# Mutational analysis of a nanobody designed against a PBP domain-containing protein

The target, a PBP domain-containing protein from Bacteriovoracales or possibly one domain of it, has the sequence: MAIRYIITLFILLSLGAQAQTSYLVMSSTESSIDESIDLSDLRDIYLGNRIFWRNGDRIFPAHTTAKSNNITLFLKKVLYMSPRKYNKYWRRRLFSGKGHPPKELENDKNIIDYVKKTEGAIGLISQVPSTMDAGLFYFAPDNDGYGLKQIK

The starting binder, a 126-residue nanobody (VHH), has the sequence: DVQLVESGGGLVQAGGSLRVSCAASGRTISDYSMGWFRQAPGKEREFVAAILRSGRYTYYADSVKGRFTISRDSAKNTVYLQMNSLKPEDTAVYYCAATEIAAPRYLLRAEEYDYWGQGTQVTVSS

Computed backbone of the complex, before any changes:
Amino acid sequence: MAIRYIITLFILLSLGAQAQTSYLVMSSTESSIDESIDLSDLRDIYLGNRIFWRNGDRIFPAHTTAKSNNITLFLKKVLYMSPRKYNKYWRRRLFSGKGHPPKELENDKNIIDYVKKTEGAIGLISQVPSTMDAGLFYFAPDNDGYGLKQIK
Amino acid sequence: DVQLVESGGGLVQAGGSLRVSCAASGRTISDYSMGWFRQAPGKEREFVAAILRSGRYTYYADSVKGRFTISRDSAKNTVYLQMNSLKPEDTAVYYCAATEIAAPRYLLRAEEYDYWGQGTQVTVSS
């Protein structure tokens, strides 16, 4: 009896640890699910190489400031950039007229509000919010960090 | 802030048609997702229809799908609800509402709308 409870608790703790991510992706559009977006899509979106969903709607990417460790991890693992390199990349594109950087906001609360209010938005947040209602779509990196998995 | 005024309500026989209008002022309706809600006596306000801020997508309650059409005219700053094949159970006060929210699934929920009109009475006789 005690061994059964210990095994069950270990599985639950292991699942909880796996749900802890350095960043979380949110979207206001079903296009993110319909297209089964992955990390290469996020890269293209956040580098301005992709600006439309397949249905023709404009993509509006956002993230918090690069001061967050979770955004720094996204830049490193998905964009292959330091925060300094990322800022330089976008400064060059902006001055050459080749696009506008993702919307930069102070915190996760502001990102959530922006994504709720912007059709076609996709946003990066650092923590699972205490309430995730059914109005948005949520994605987390896979256990190995090389893919995305819909978690709501 | 946007101010909303509904009009066009009235008495109509079952099977008839009616169009209600929601005139907006103070801000352009293109800044908002727009919704129609209704409330019968003794009942909670219920979702009827919504049009997303871009104007590209519309949503309907199952009870009105195929009979009601939401639309808007940006030049007149007005939202419409065309109601066809009306039934006695469609009798209610109809309210226009506006929100800056553009995530479609929130549009079904009255608490997500910040601006409301005064309502217009629609009565469907049998």

The target site combines helical residues E30, K116 and K117, strand residue F137, and loop residues S28, N55, D57, T118, E119 and D133 to L136. The nanobody's CDR2 lies against N55, D57, K117 and E119, while CDR3 covers K116 to T118 and the stretch from D133 to F137. Numbering runs sequentially along each chain and follows no antibody scheme.

All structures and binding effects described here come from computation rather than measurement. Each candidate is made from, and compared with, the template: the best design up to that point. Mutations are always in the binder.

## 1. Candidate R105I

R105I alters a CDR3 arginine that packs against target G135 and F137. The mutation is predicted to weaken binding greatly and is discarded. No reliable pose emerges. Isoleucine branches next to the backbone, which may prevent it from lying along this surface as arginine does.

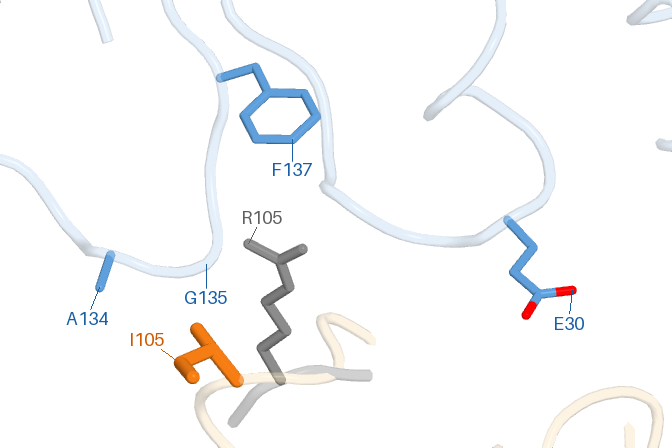
R105I near target E30, G135 and F137, with the old side chain in gray, the new one in orange and target residues in blue. In every panel, a dashed line is a polar contact in that particular model; some don't hold up in repeat predictions, and the text doesn't count them.

## 2. Candidate R53N

In CDR2, R53N replaces an arginine that hydrogen-bonds to the backbone of target K117. Predicted affinity falls, and the template stands. The complex cannot be modelled with confidence, but asparagine is plausibly too short to make the same bond.

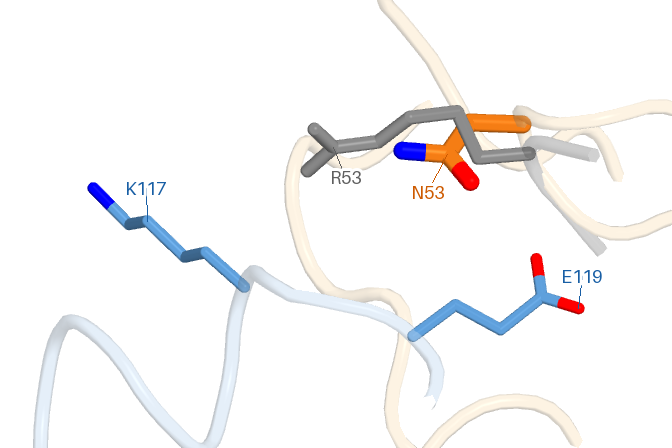
R53N with target K117 and E119.

## 3. Candidate L52H, A102D

L52H changes a CDR2 leucine resting on target E119. A102D changes a CDR3 alanine that bonds backbone to backbone with target K116 and packs against K117 and T118. The modelled interaction gets much weaker, so neither is kept. The pose is uncertain, and either mutation could be responsible, since both bring polar groups into packing positions.

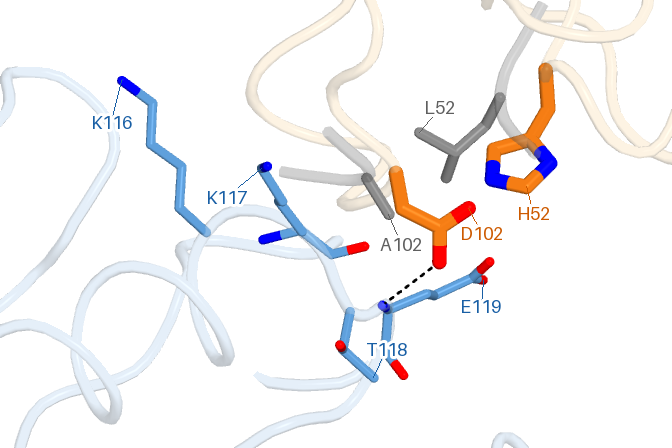
L52H and A102D beside target K116 to E119.

## 4. Candidate R56Y, Y106R

R56Y replaces the CDR2 arginine that forms a salt bridge with target D57. Y106R replaces a CDR3 tyrosine that hydrogen-bonds to target D133 and packs against it and K116, G135 and L136. The pair is predicted to impair binding severely and is dropped. No dependable pose is found, and with both loops altered, the cause cannot be assigned.

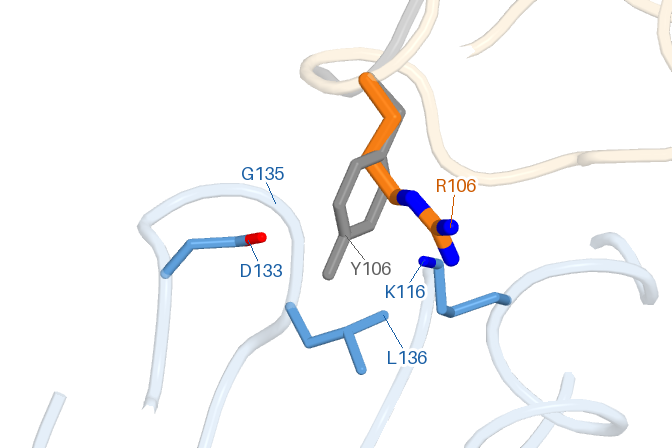
Y106R, overlaid on the template's pose, with target K116, D133, G135 and L136.

## 5. Candidate A102F, R105K

A102F enlarges the alanine lying against target K116 to T118, and R105K exchanges the arginine over target G135 and F137 for lysine. Predicted binding is sharply reduced, and the template is retained. The binder's placement is unresolved. A phenyl ring may crowd the close backbone approach at 102, although the lysine could also contribute.

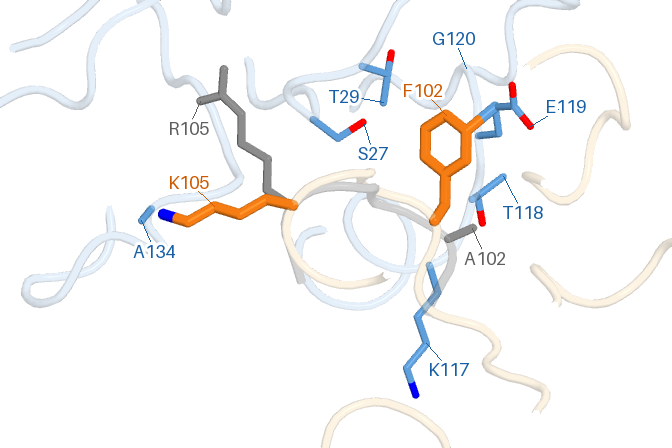
A102F and R105K with target residues including K117, T118 and A134.

## 6. Candidate S54G, Y57S

Both mutations lie in CDR2: S54G affects a serine hydrogen-bonded to target E119, and Y57S a tyrosine hydrogen-bonded to target N55 and D57. Predicted affinity falls steeply, and both are rejected. No convincing complex forms. Glycine has no hydroxyl and serine lacks tyrosine's reach, so the loop may lose its hold at either position.

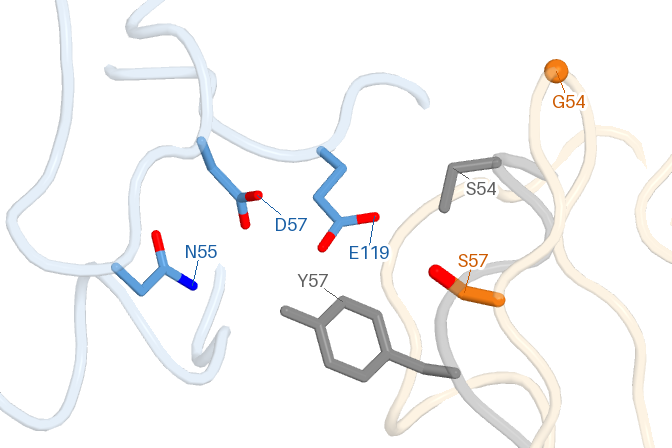
S54G and Y57S with target N55, D57 and E119.

## 7. Candidate Y106N

Y106N puts a small amide in place of the tyrosine that spans target K116, D133, G135 and L136 and hydrogen-bonds to D133. This mutation is predicted to strengthen binding, and the candidate becomes the template. N106 keeps a hydrogen bond to D133 and the packing against G135, while the other packing disappears. A compact polar group may suit this loop better than a broad ring.

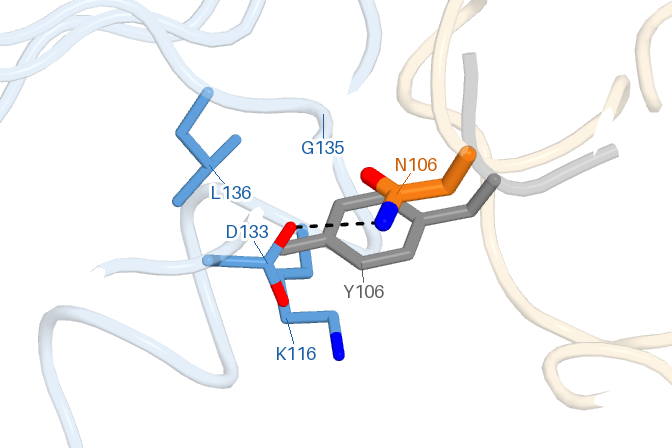
Y106N with target K116, D133, G135 and L136.

## 8. Candidate I101W, P104Q

In CDR3, I101W enlarges an isoleucine packed against target K116, and P104Q replaces a proline that only grazes target S28. The modelled interaction becomes far weaker, leaving the template in place. There is no trustworthy pose to inspect. Tryptophan may be too bulky, or the loop may need proline to hold its shape.

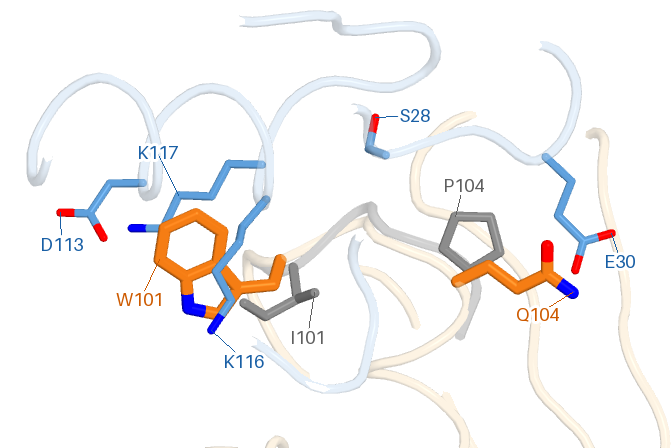
I101W and P104Q, overlaid on the template's pose, near target S28, K116 and K117.

## 9. Candidate R56Y

R56Y now appears alone, at the arginine paired with target D57. It is predicted to weaken binding substantially and is not adopted. Y56 makes no persistent contact with the target, which suggests that the positive charge opposite D57 matters. This mutation could account for the result of candidate 4, leaving the effect of Y106R unknown.

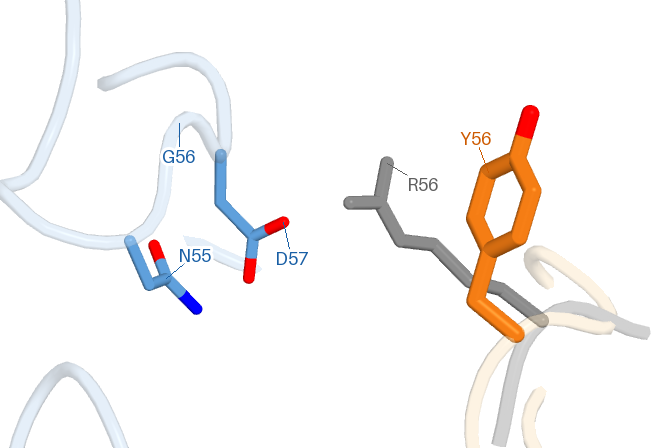
R56Y with target N55, G56 and D57.

## 10. Candidate S54T, N106Y

S54T adds a methyl group to a serine that, in this template, hydrogen-bonds to target E119 through both backbone and side chain. N106Y restores tyrosine where asparagine meets target D133 and G135. Predicted binding is greatly reduced, and the template stays. The pose is undetermined. Since the candidate differs from the starting design only by S54T, threonine probably adds to the cost of the reversion, perhaps by disturbing the fit around E119.

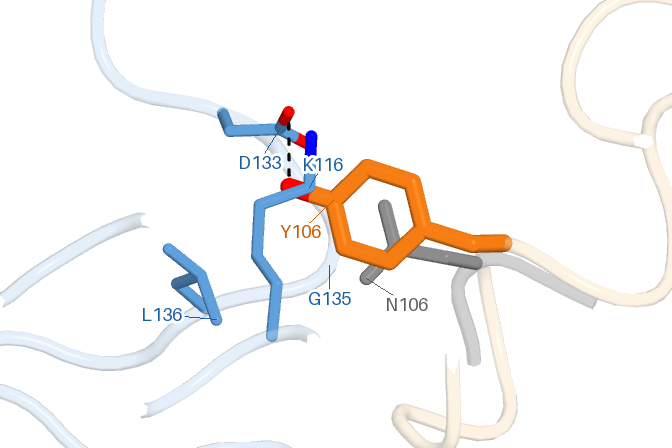
N106Y with target K116, D133, G135 and L136.

## 11. Candidate R56K, R105L

R56K substitutes lysine for the arginine paired with target D57. R105L replaces the arginine that packs against target G135 and F137 and here also forms a salt bridge with E30. Predicted affinity rises, and both mutations enter the template.

K56 preserves the bridge to D57, while L105 keeps the packing and gives up the bridge to E30. Neither can be credited alone, but a charge at 105 appears unnecessary. Leucine branches farther from the backbone than the isoleucine of candidate 1, which may let it settle against F137.

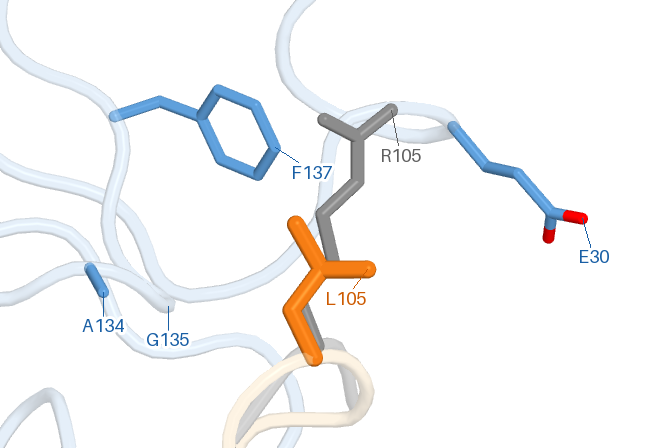
R105L with target E30, A134, G135 and F137.

## 12. Candidate L52I, E100D

L52I rearranges the aliphatic side chain resting on target E119, and E100D shortens the CDR3 glutamate that forms a salt bridge with target K117. Together they are predicted to improve binding and are carried forward. I52 still packs against E119, and D100 both bridges to and packs against K117. A subtly better fit is plausible, but such similar contacts do not reveal which mutation helps.

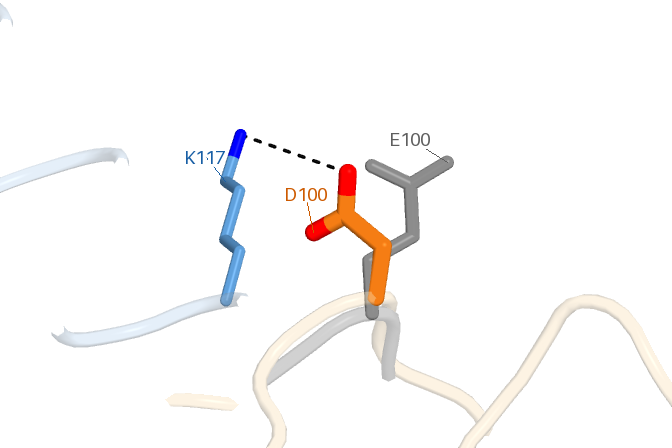
E100D with target K117.

## 13. Candidate A103H

A103H changes a CDR3 alanine that packs against target S28 and K116 and shares a backbone hydrogen bond with K116. The modelled interaction gets much weaker, so alanine remains. No credible pose is obtained. The space between these target residues probably accepts a methyl group but not an imidazole ring.

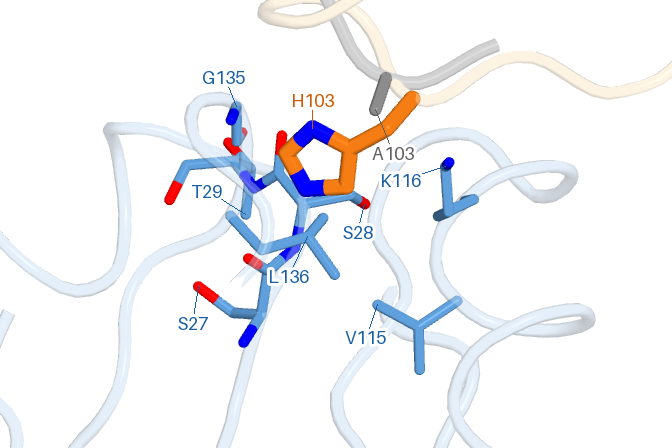
A103H, overlaid on the template's pose, among target residues including S28, K116 and G135.

## 14. Candidate I52F, R53L

I52F places a ring at the position packed against target E119, while R53L replaces the arginine bonded to the backbone of target K117. Predicted affinity drops heavily, and neither survives. The binding geometry is uncertain. Leucine cannot donate a side-chain hydrogen bond, consistent with the need for arginine suggested by candidate 2, but phenylalanine may also fit poorly.

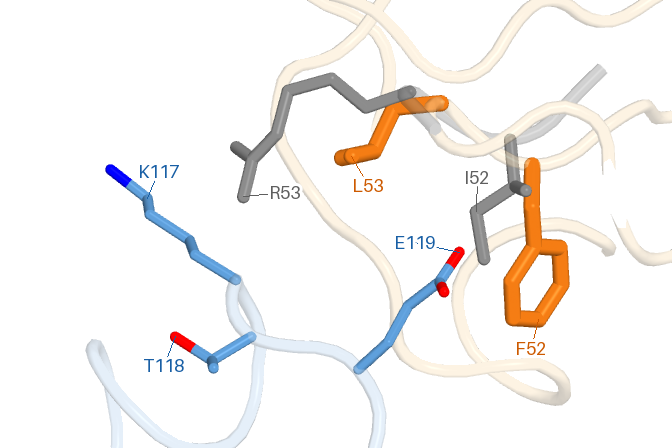
I52F and R53L with target K117, T118 and E119.

## 15. Candidate D100E, A102G

D100E returns glutamate to the position that bridges to and packs against target K117. A102G removes the methyl group from the alanine bonded to target K116 and nestled against K117 and T118. The combination is predicted to impair binding markedly and is set aside.

The salt bridge and backbone hydrogen bond persist, but both positions lose their packing. Because earlier templates tolerate E100, glycine's missing methyl and added flexibility are the likelier cause, although the effects are not separated.

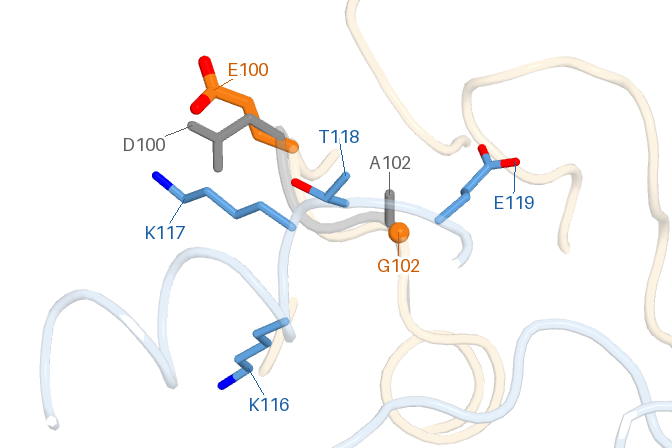
D100E and A102G with target K116 to E119.

## 16. Candidate K56V, I101M

K56V replaces the lysine paired with target D57, and I101M replaces the isoleucine now packed against target K116 and K117. Predicted binding is strongly reduced, and the template is kept. No clear pose results. As with R56Y, losing the charge opposite D57 is a likely explanation, though methionine may share responsibility.

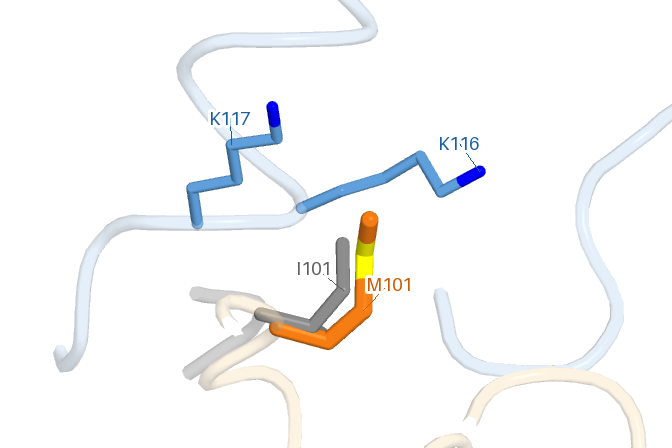
I101M with target K116 and K117.

## 17. Candidate D100Y

D100Y exchanges the aspartate that packs and pairs with target K117 for a neutral aromatic residue. Predicted binding is essentially unchanged, and the template keeps D100. Y100 only brushes K117, so this salt bridge seems to contribute little, possibly because exposure to water weakens it.

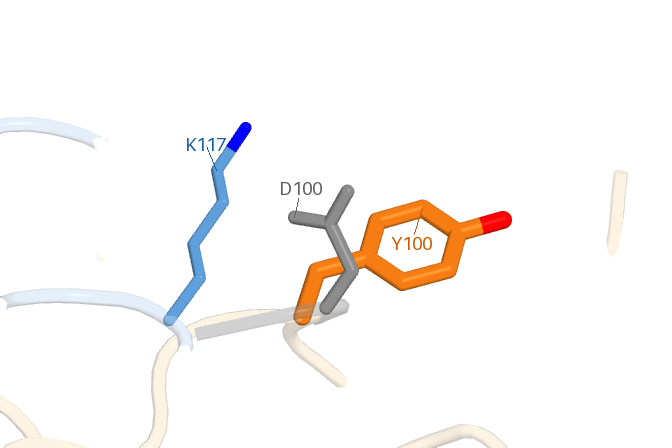
D100Y with target K117.

## 18. Candidate S54N, N106F

S54N alters the serine hydrogen-bonded to target E119, and N106F alters the asparagine that bonds to target D133 and packs against G135. Predicted affinity falls sharply, and both are discarded.

N54 scarcely reaches E119. F106 packs against K116, D133, G135 and L136, much as tyrosine does, but offers no hydrogen bond. Binder R109 also trades its packing against target A134 for a salt bridge with D133. The new contacts apparently fail to offset the hydrogen bonds lost at the two positions.

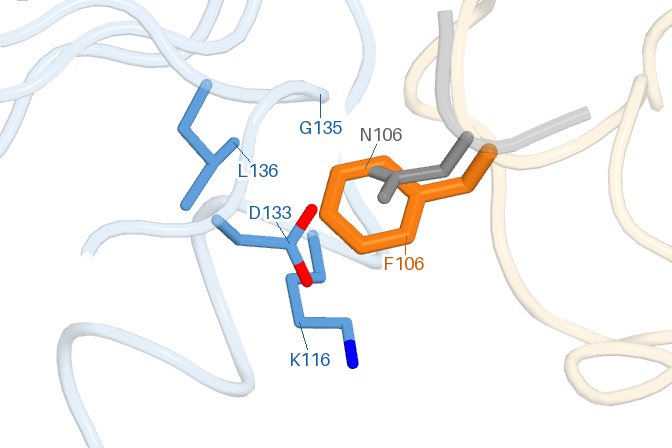
N106F with target K116, D133, G135 and L136.

## The final design and the preferences of the site

The best design overall is candidate 12, which carries L52I, R56K, E100D, R105L and Y106N. It is predicted to bind far more strongly than the starting nanobody, and its interface is modelled with confidence.

Its sequence is: DVQLVESGGGLVQAGGSLRVSCAASGRTISDYSMGWFRQAPGKEREFVAAIIRSGKYTYYADSVKGRFTISRDSAKNTVYLQMNSLKPEDTAVYYCAATDIAAPLNLLRAEEYDYWGQGTQVTVSS

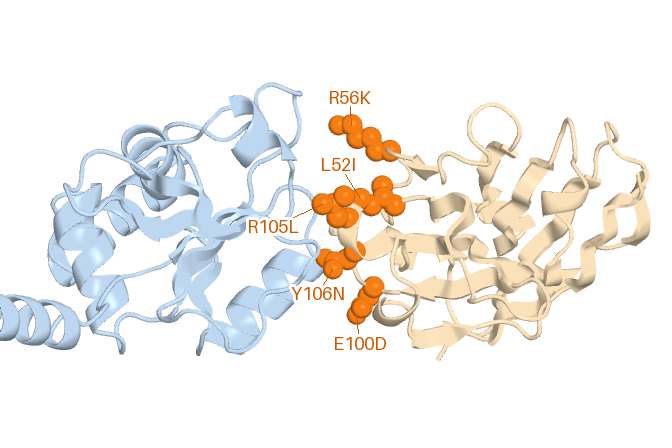
The final complex, with the target in pale blue, the binder in pale orange and side chains that differ from the start as orange spheres.

In CDR2, the predictions favor specific polar partners: a positive side chain at 56 for target D57, arginine at 53 for the backbone of K117, and serine at 54 for E119. They also favor an aliphatic residue at 52 against E119 and retaining tyrosine at 57 beside D57, although these positions are never varied alone.

In CDR3, they favor alanines at 102 and 103, whose small size lets the loop bond to the backbone of target K116, with isoleucine at 101 packed alongside. Leucine at 105 suits target G135 and F137, and asparagine at 106 supplies a compact hydrogen-bonding partner for D133. Position 100 is more permissive, accepting an acid or tyrosine. At the margin, binder R109 rests on target A134, and binder E112 pairs with K116 while lying close to the like-charged D133.

The predictions argue against neutralizing 56, shortening 53, enlarging 103 or placing isoleucine at 105. With less certainty, since the mutations come in pairs, they also disfavor replacing S54 or making 102 either larger or smaller. Overall, they favor a binder that preserves the polar anchors of CDR2 and fits CDR3 closely to the target with modest-sized side chains.